A tryptophan sits on a helix in the middle of this site, its broad ring close to a phenylalanine, an aspartate and a tyrosine. It belongs to an HTH iclR-type domain-containing protein from Candidatus Woesearchaeota. Every structure and binding effect described here comes from computation, not experiment.

The target sequence: MGLIKTRIIIEMLGAPKEHIQETLQLYIDKIKNQEENITVEKVEIAEPKEVEKMFSVFAELDLDFEDLPSLVWFCFDYMPSSIEIFEPEELVYERGEMTNFLNDLQAKLHKFDMLIKNLSAENKVIKKNGLTLARNIVLVCLESGPKTLLEISKFSGMPETHIKKFVNILTKDGKIVEKEGKYQLPK

The starting design, a 69-residue minibinder: MSEYERIFEEIKAAYESGEISKSEFFNRLMSLAAEIRKELFSTNSEEVFEIYFALRKVLFDEGFYPFEN

The binder's second helix lies across the target's Tyr27, Lys30 and Trp73, its third helix meets Lys111 and Phe112, and its tail loop reaches Met12 and His19. Each mutant is compared with the parent sequence, the best design so far.

Changing phenylalanine 64 to leucine and phenylalanine 67 to tyrosine leaves predicted binding essentially unchanged. In the tail, Leu64 keeps the backbone hydrogen bond to the target's Tyr27 but loses contact with its Leu26. Tyr67 only grazes the target, like the ring it replaces.

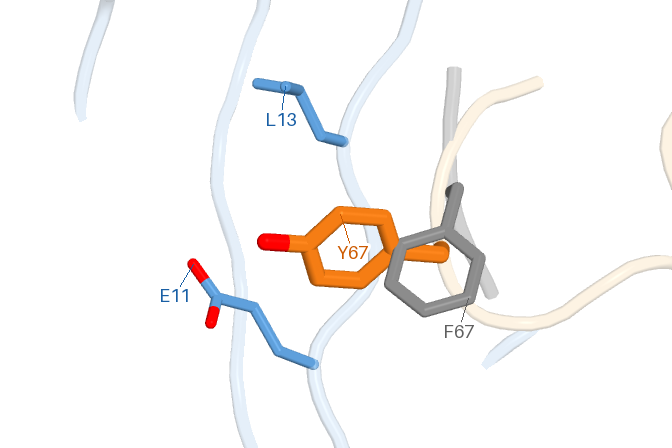
Phenylalanine 67 to tyrosine near the target's Glu11 and Leu13, with the old side chain gray, the new one orange and target residues blue. The close-ups each come from a single predicted structure, whose polar contacts are dashed; some don't hold up in repeat predictions, and the text doesn't count them.

With phenylalanine 49 to tyrosine and asparagine 69 to serine, the prediction is again about level. Tyr49, on the third helix, still rests against the target's Lys108, Lys111 and Phe112 and adds Leu115, suggesting room for a hydroxyl. Position 69 remains peripheral.

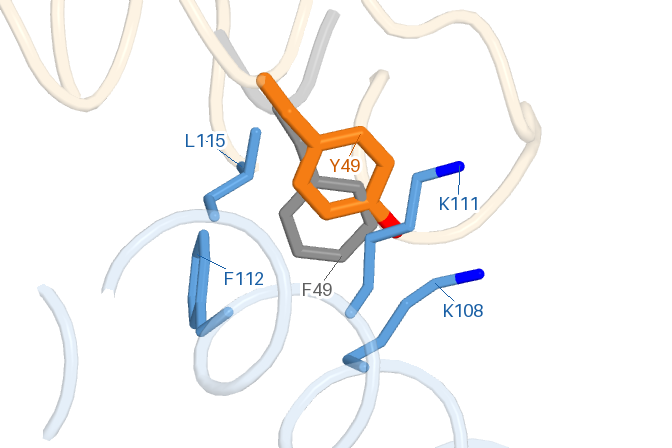
Phenylalanine 49 to tyrosine among the target's Lys108, Lys111, Phe112 and Leu115.

Lysine 22 to glutamate with phenylalanine 64 to valine comes out far behind in the prediction, with no reliable binding pose. The binder's Lys22 forms a salt bridge with the target's Glu22, so reversing its charge may cause repulsion. Valine may also fit the tail poorly.

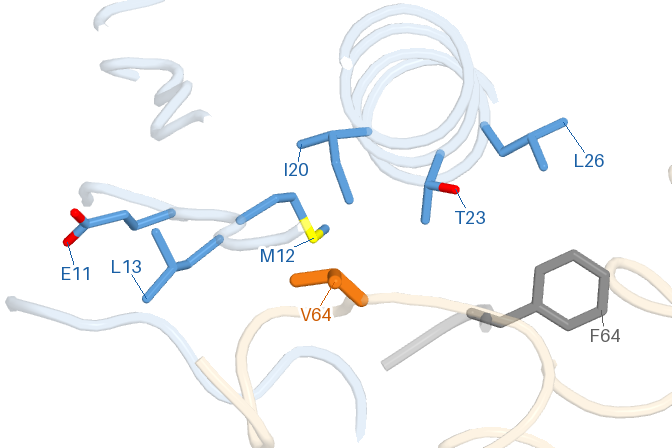
Phenylalanine 64 to valine, overlaid on the parent's pose, near the target's Leu13, Ile20, Thr23 and Leu26.

Phenylalanine 49 to methionine and tyrosine 65 to serine reduce predicted binding and leave the placement uncertain. Both remove rings, one lying against the target's Lys108, Lys111 and Phe112, the other against Met79. Their effects cannot be separated here.

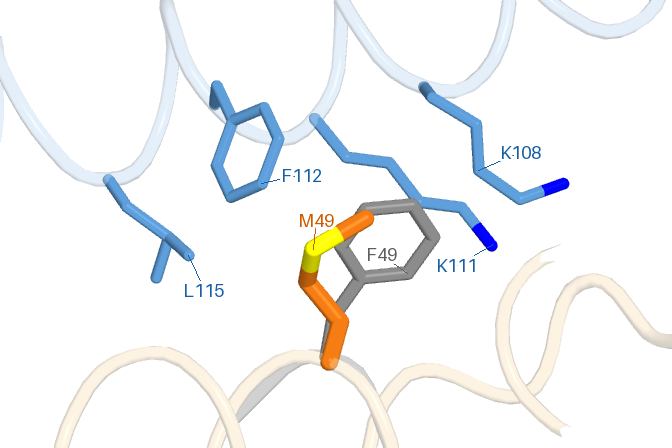
Phenylalanine 49 to methionine beside the target's Lys108, Lys111 and Phe112.

Pairing phenylalanine 26 to tyrosine with phenylalanine 67 to tyrosine sharply reduces predicted binding, and no dependable pose emerges. Tyr67 was tolerated earlier, so suspicion falls on position 26. The parent's ring nestles against the target's Leu26, Tyr27 and Lys30, where a hydroxyl may lack space or a partner.

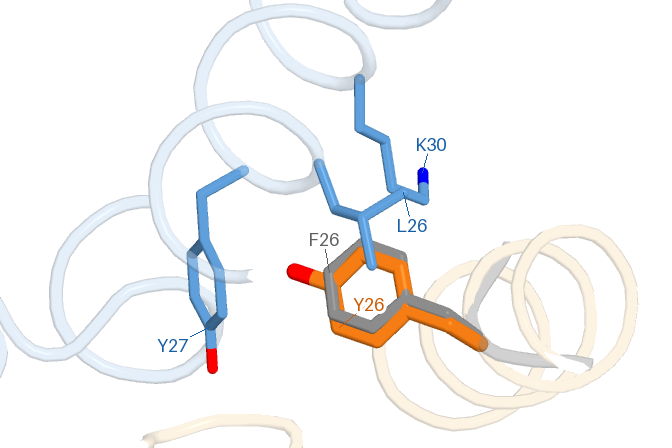
Phenylalanine 26 to tyrosine, overlaid on the parent's pose, beside the target's Leu26, Tyr27 and Lys30.

The mutant with phenylalanine 53 to tyrosine and phenylalanine 64 to isoleucine falls far behind in the prediction and cannot be placed with confidence. Phe53 touches the target's Leu119, a greasy neighbour for a hydroxyl. Isoleucine, like valine and unlike leucine, branches next to the backbone, which might disturb the tail.

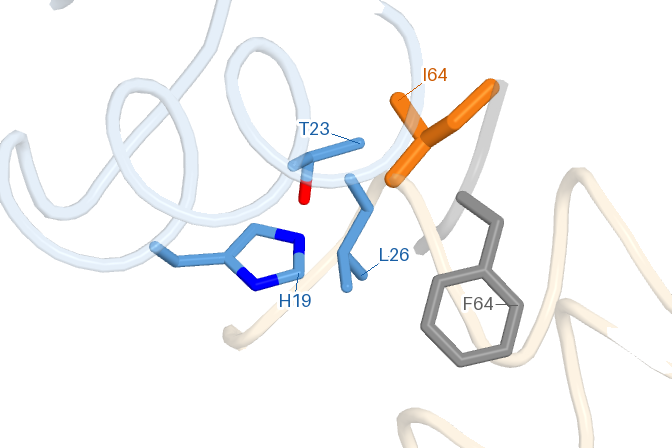
Phenylalanine 64 to isoleucine, overlaid on the parent's pose, near the target's His19, Thr23 and Leu26.

With alanine 34 to isoleucine and phenylalanine 41 to glutamate, both on the second helix, predicted binding is improved. Alanine scarcely reaches the target, whereas Ile34 lies against its Lys30, Gln34 and Tyr78, plausibly filling a gap. Glu41 keeps contact with the target's Trp73 but gives up Phe76 and Lys108. The binder's Asn27 also gains a hydrogen bond to Lys30. Neither edit can be credited alone, and both pass into the new parent sequence.

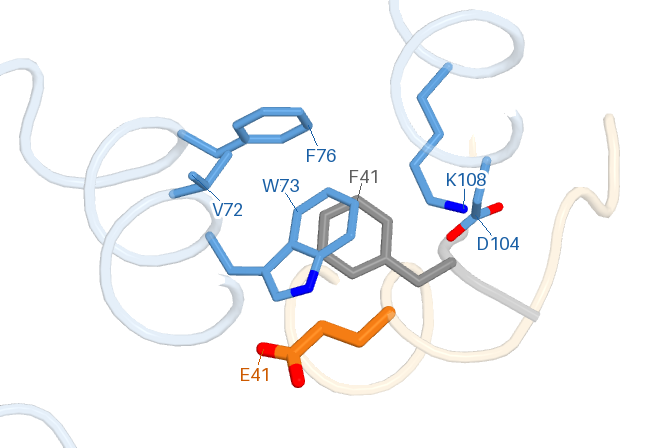
Phenylalanine 41 to glutamate near the target's Trp73, Phe76, Asp104 and Lys108.

Glutamate 41 to arginine plus phenylalanine 49 to methionine comes out behind in the prediction. Arg41 adds a salt bridge to the target's Asp67 and a hydrogen bond to Ser70, while Met49 loses the target's Phe112 and the binder's Asn27 loses its side-chain bond to Lys30. New polar contacts evidently guarantee nothing.

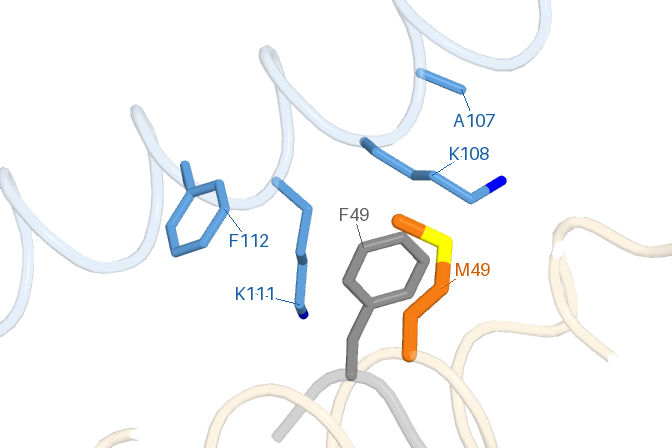
Phenylalanine 49 to methionine near the target's Ala107, Lys108, Lys111 and Phe112.

Predicted binding drops steeply with serine 31 to lysine and threonine 43 to tyrosine, and the pose becomes unreliable. Little Ser31 hydrogen-bonds to the target's Lys30 and Gln34, so a long, positive side chain may crowd and repel. Thr43, in the loop between helices, makes a backbone bond to the target's Lys108 that tyrosine might unsettle.

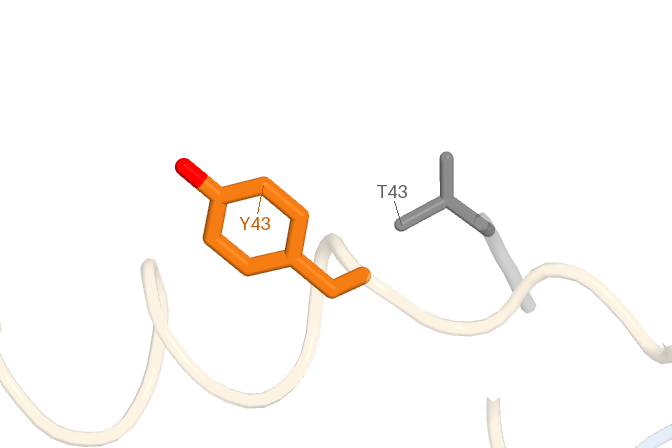
Threonine 43 to tyrosine, overlaid on the parent's pose, with no target residue near enough to draw.

Leucine 40 to isoleucine and lysine 57 to serine put the design far behind in the prediction, without a trustworthy pose. Leu40's backbone bonds to the target's Lys108, and Lys57 leans on Leu119. Both replacements favor helices less, and serine has less reach, either of which could matter.

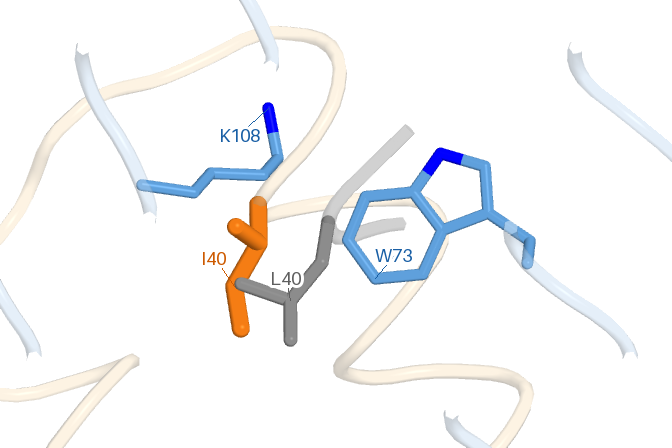
Leucine 40 to isoleucine near the target's Trp73 and Lys108.

For arginine 37 to histidine with tyrosine 65 to phenylalanine, predicted binding is greatly reduced and the placement unresolved. Arg37 lies against the target's Trp73 and forms salt bridges with its Glu35 and Asp77. Shorter, mostly neutral histidine probably cannot do the same. Tyr65 only brushes the target in this parent, making it the less likely cause.

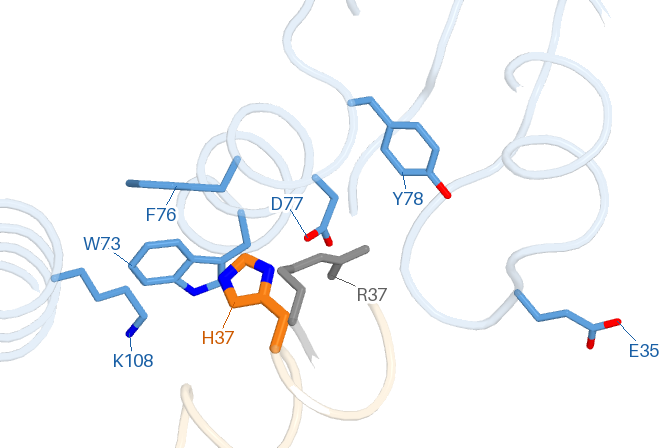
Arginine 37 to histidine among the target's Glu35, Trp73, Phe76 and Asp77.

Serine 23 to arginine and asparagine 44 to glutamine reduce predicted binding. Arg23 reaches the target's Leu26 and Asp29, which serine does not. Gln44 keeps the hydrogen bond to the target's Asp104 but trades Lys108 for a backbone bond to Lys111, and neighbouring Thr43 loses Lys108 too. The longer side chain may displace this loop.

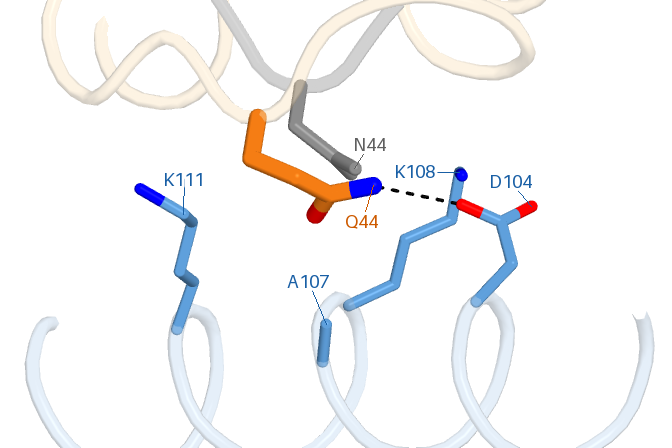
Asparagine 44 to glutamine near the target's Asp104, Lys108 and Lys111.

Together, glutamate 46 to asparagine and tyrosine 52 to lysine finish far behind in the prediction, with no credible pose. The first removes the charge paired with the target's Lys111. The second removes a side chain that touches the target's Phe112 and hydrogen-bonds to Asp77 and the Phe76 backbone. Both make the third helix more positive near target lysines, which may be unfavorable.

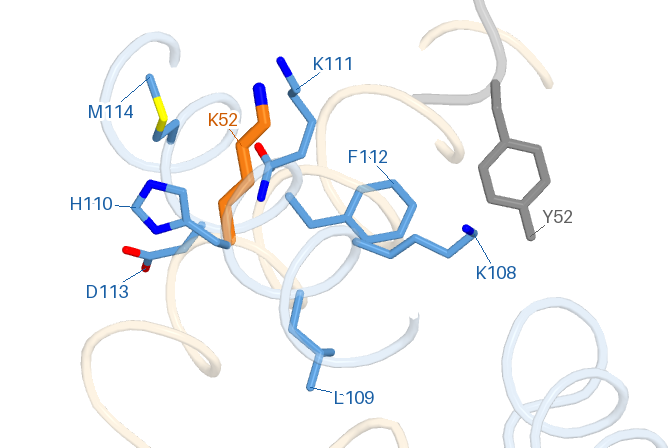
Tyrosine 52 to lysine, overlaid on the parent's pose, near the target's Lys108, Lys111 and Phe112.

Alanine 33 to lysine with phenylalanine 49 to methionine comes out ahead in the prediction. Where alanine hardly meets the target's Asp77, Lys33 forms a salt bridge and bonds to its backbone. Met49 again loses Phe112, while the binder's Tyr52 and Phe53 settle against the target's Phe76. Since Met49 also appears in mutants that fell behind, Lys33 is the likelier source of the gain, though it is not tested alone. Both edits join the parent sequence.

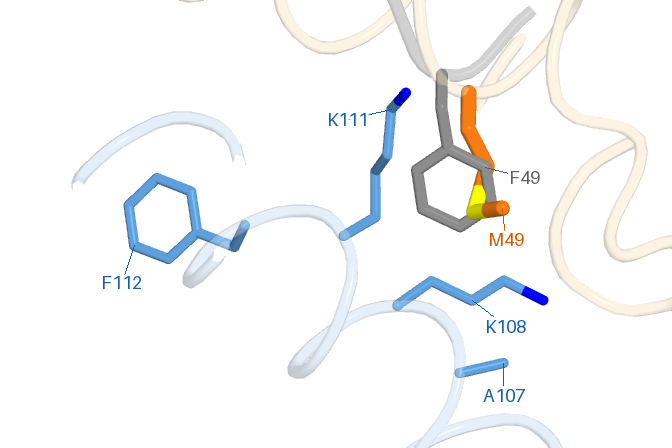
Phenylalanine 49 to methionine beside the target's Ala107, Lys108, Lys111 and Phe112.

Isoleucine 34 to leucine and tyrosine 52 to phenylalanine greatly reduce predicted binding. Leu34 shifts from the target's Lys30 and Gln34 toward Asp77 and Tyr78, and several binder hydrogen bonds to Gln34 disappear. Phe52 gains the target's Phe112 but has no hydroxyl for Asp77. The added packing apparently cannot repay the lost bonds.

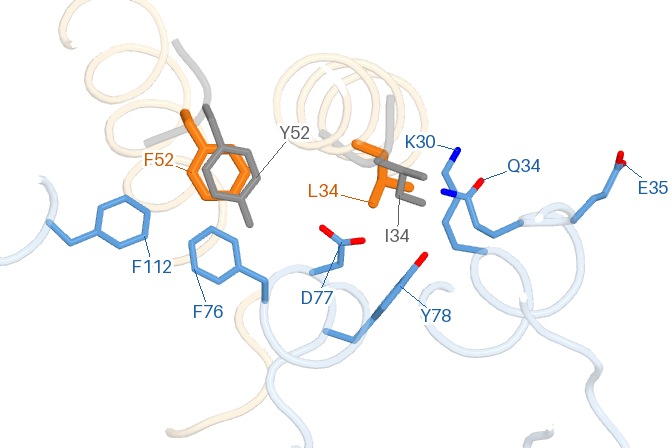
Isoleucine 34 to leucine and tyrosine 52 to phenylalanine, with the target's Lys30, Gln34, Phe76, Asp77, Tyr78 and Phe112.

The best design carries Lys33, Ile34, Glu41 and Met49. It comes out far ahead of the start in the prediction, with a confidently modelled interface.

Its sequence: MSEYERIFEEIKAAYESGEISKSEFFNRLMSLKIEIRKELESTNSEEVMEIYFALRKVLFDEGFYPFEN

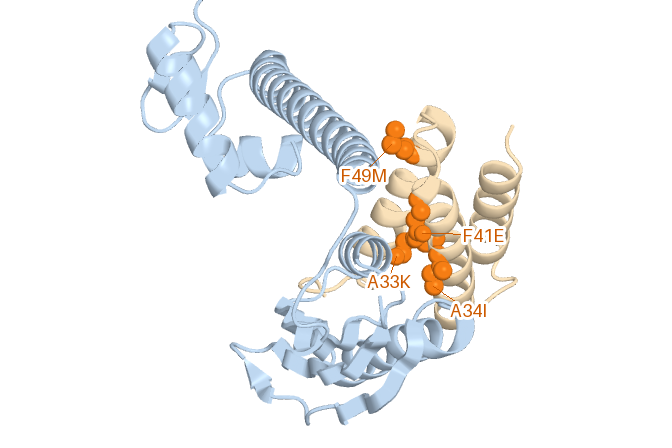
The final complex, with the target pale blue, the binder pale orange and side chains that differ from the start as orange spheres.

The predictions favor a binder that surrounds the target's Asp77 with long positive side chains at 33 and 37 and a tyrosine hydroxyl at 52. They favor phenylalanine at 26 against the target's Leu26 and Tyr27, and at 53 against its Phe76 and Phe112. Small, polar Ser31 and hydrophobic Ile34 suit the target's Lys30 and Gln34, while Asn44 and acidic Glu46 suit its Lys108 and Lys111. Positions 49, 67 and 69 seem more forgiving.

Because the edits come in pairs, the cautions are inferences. The predictions argue against hydroxyls on rings 26 and 53, valine or isoleucine at 64, a shorter side chain at 37, and extra positive charge facing the target's lysines. Above all, they disfavor buying new contacts at the cost of the hydrogen bonds around the target's Gln34, Asp77 and Lys108.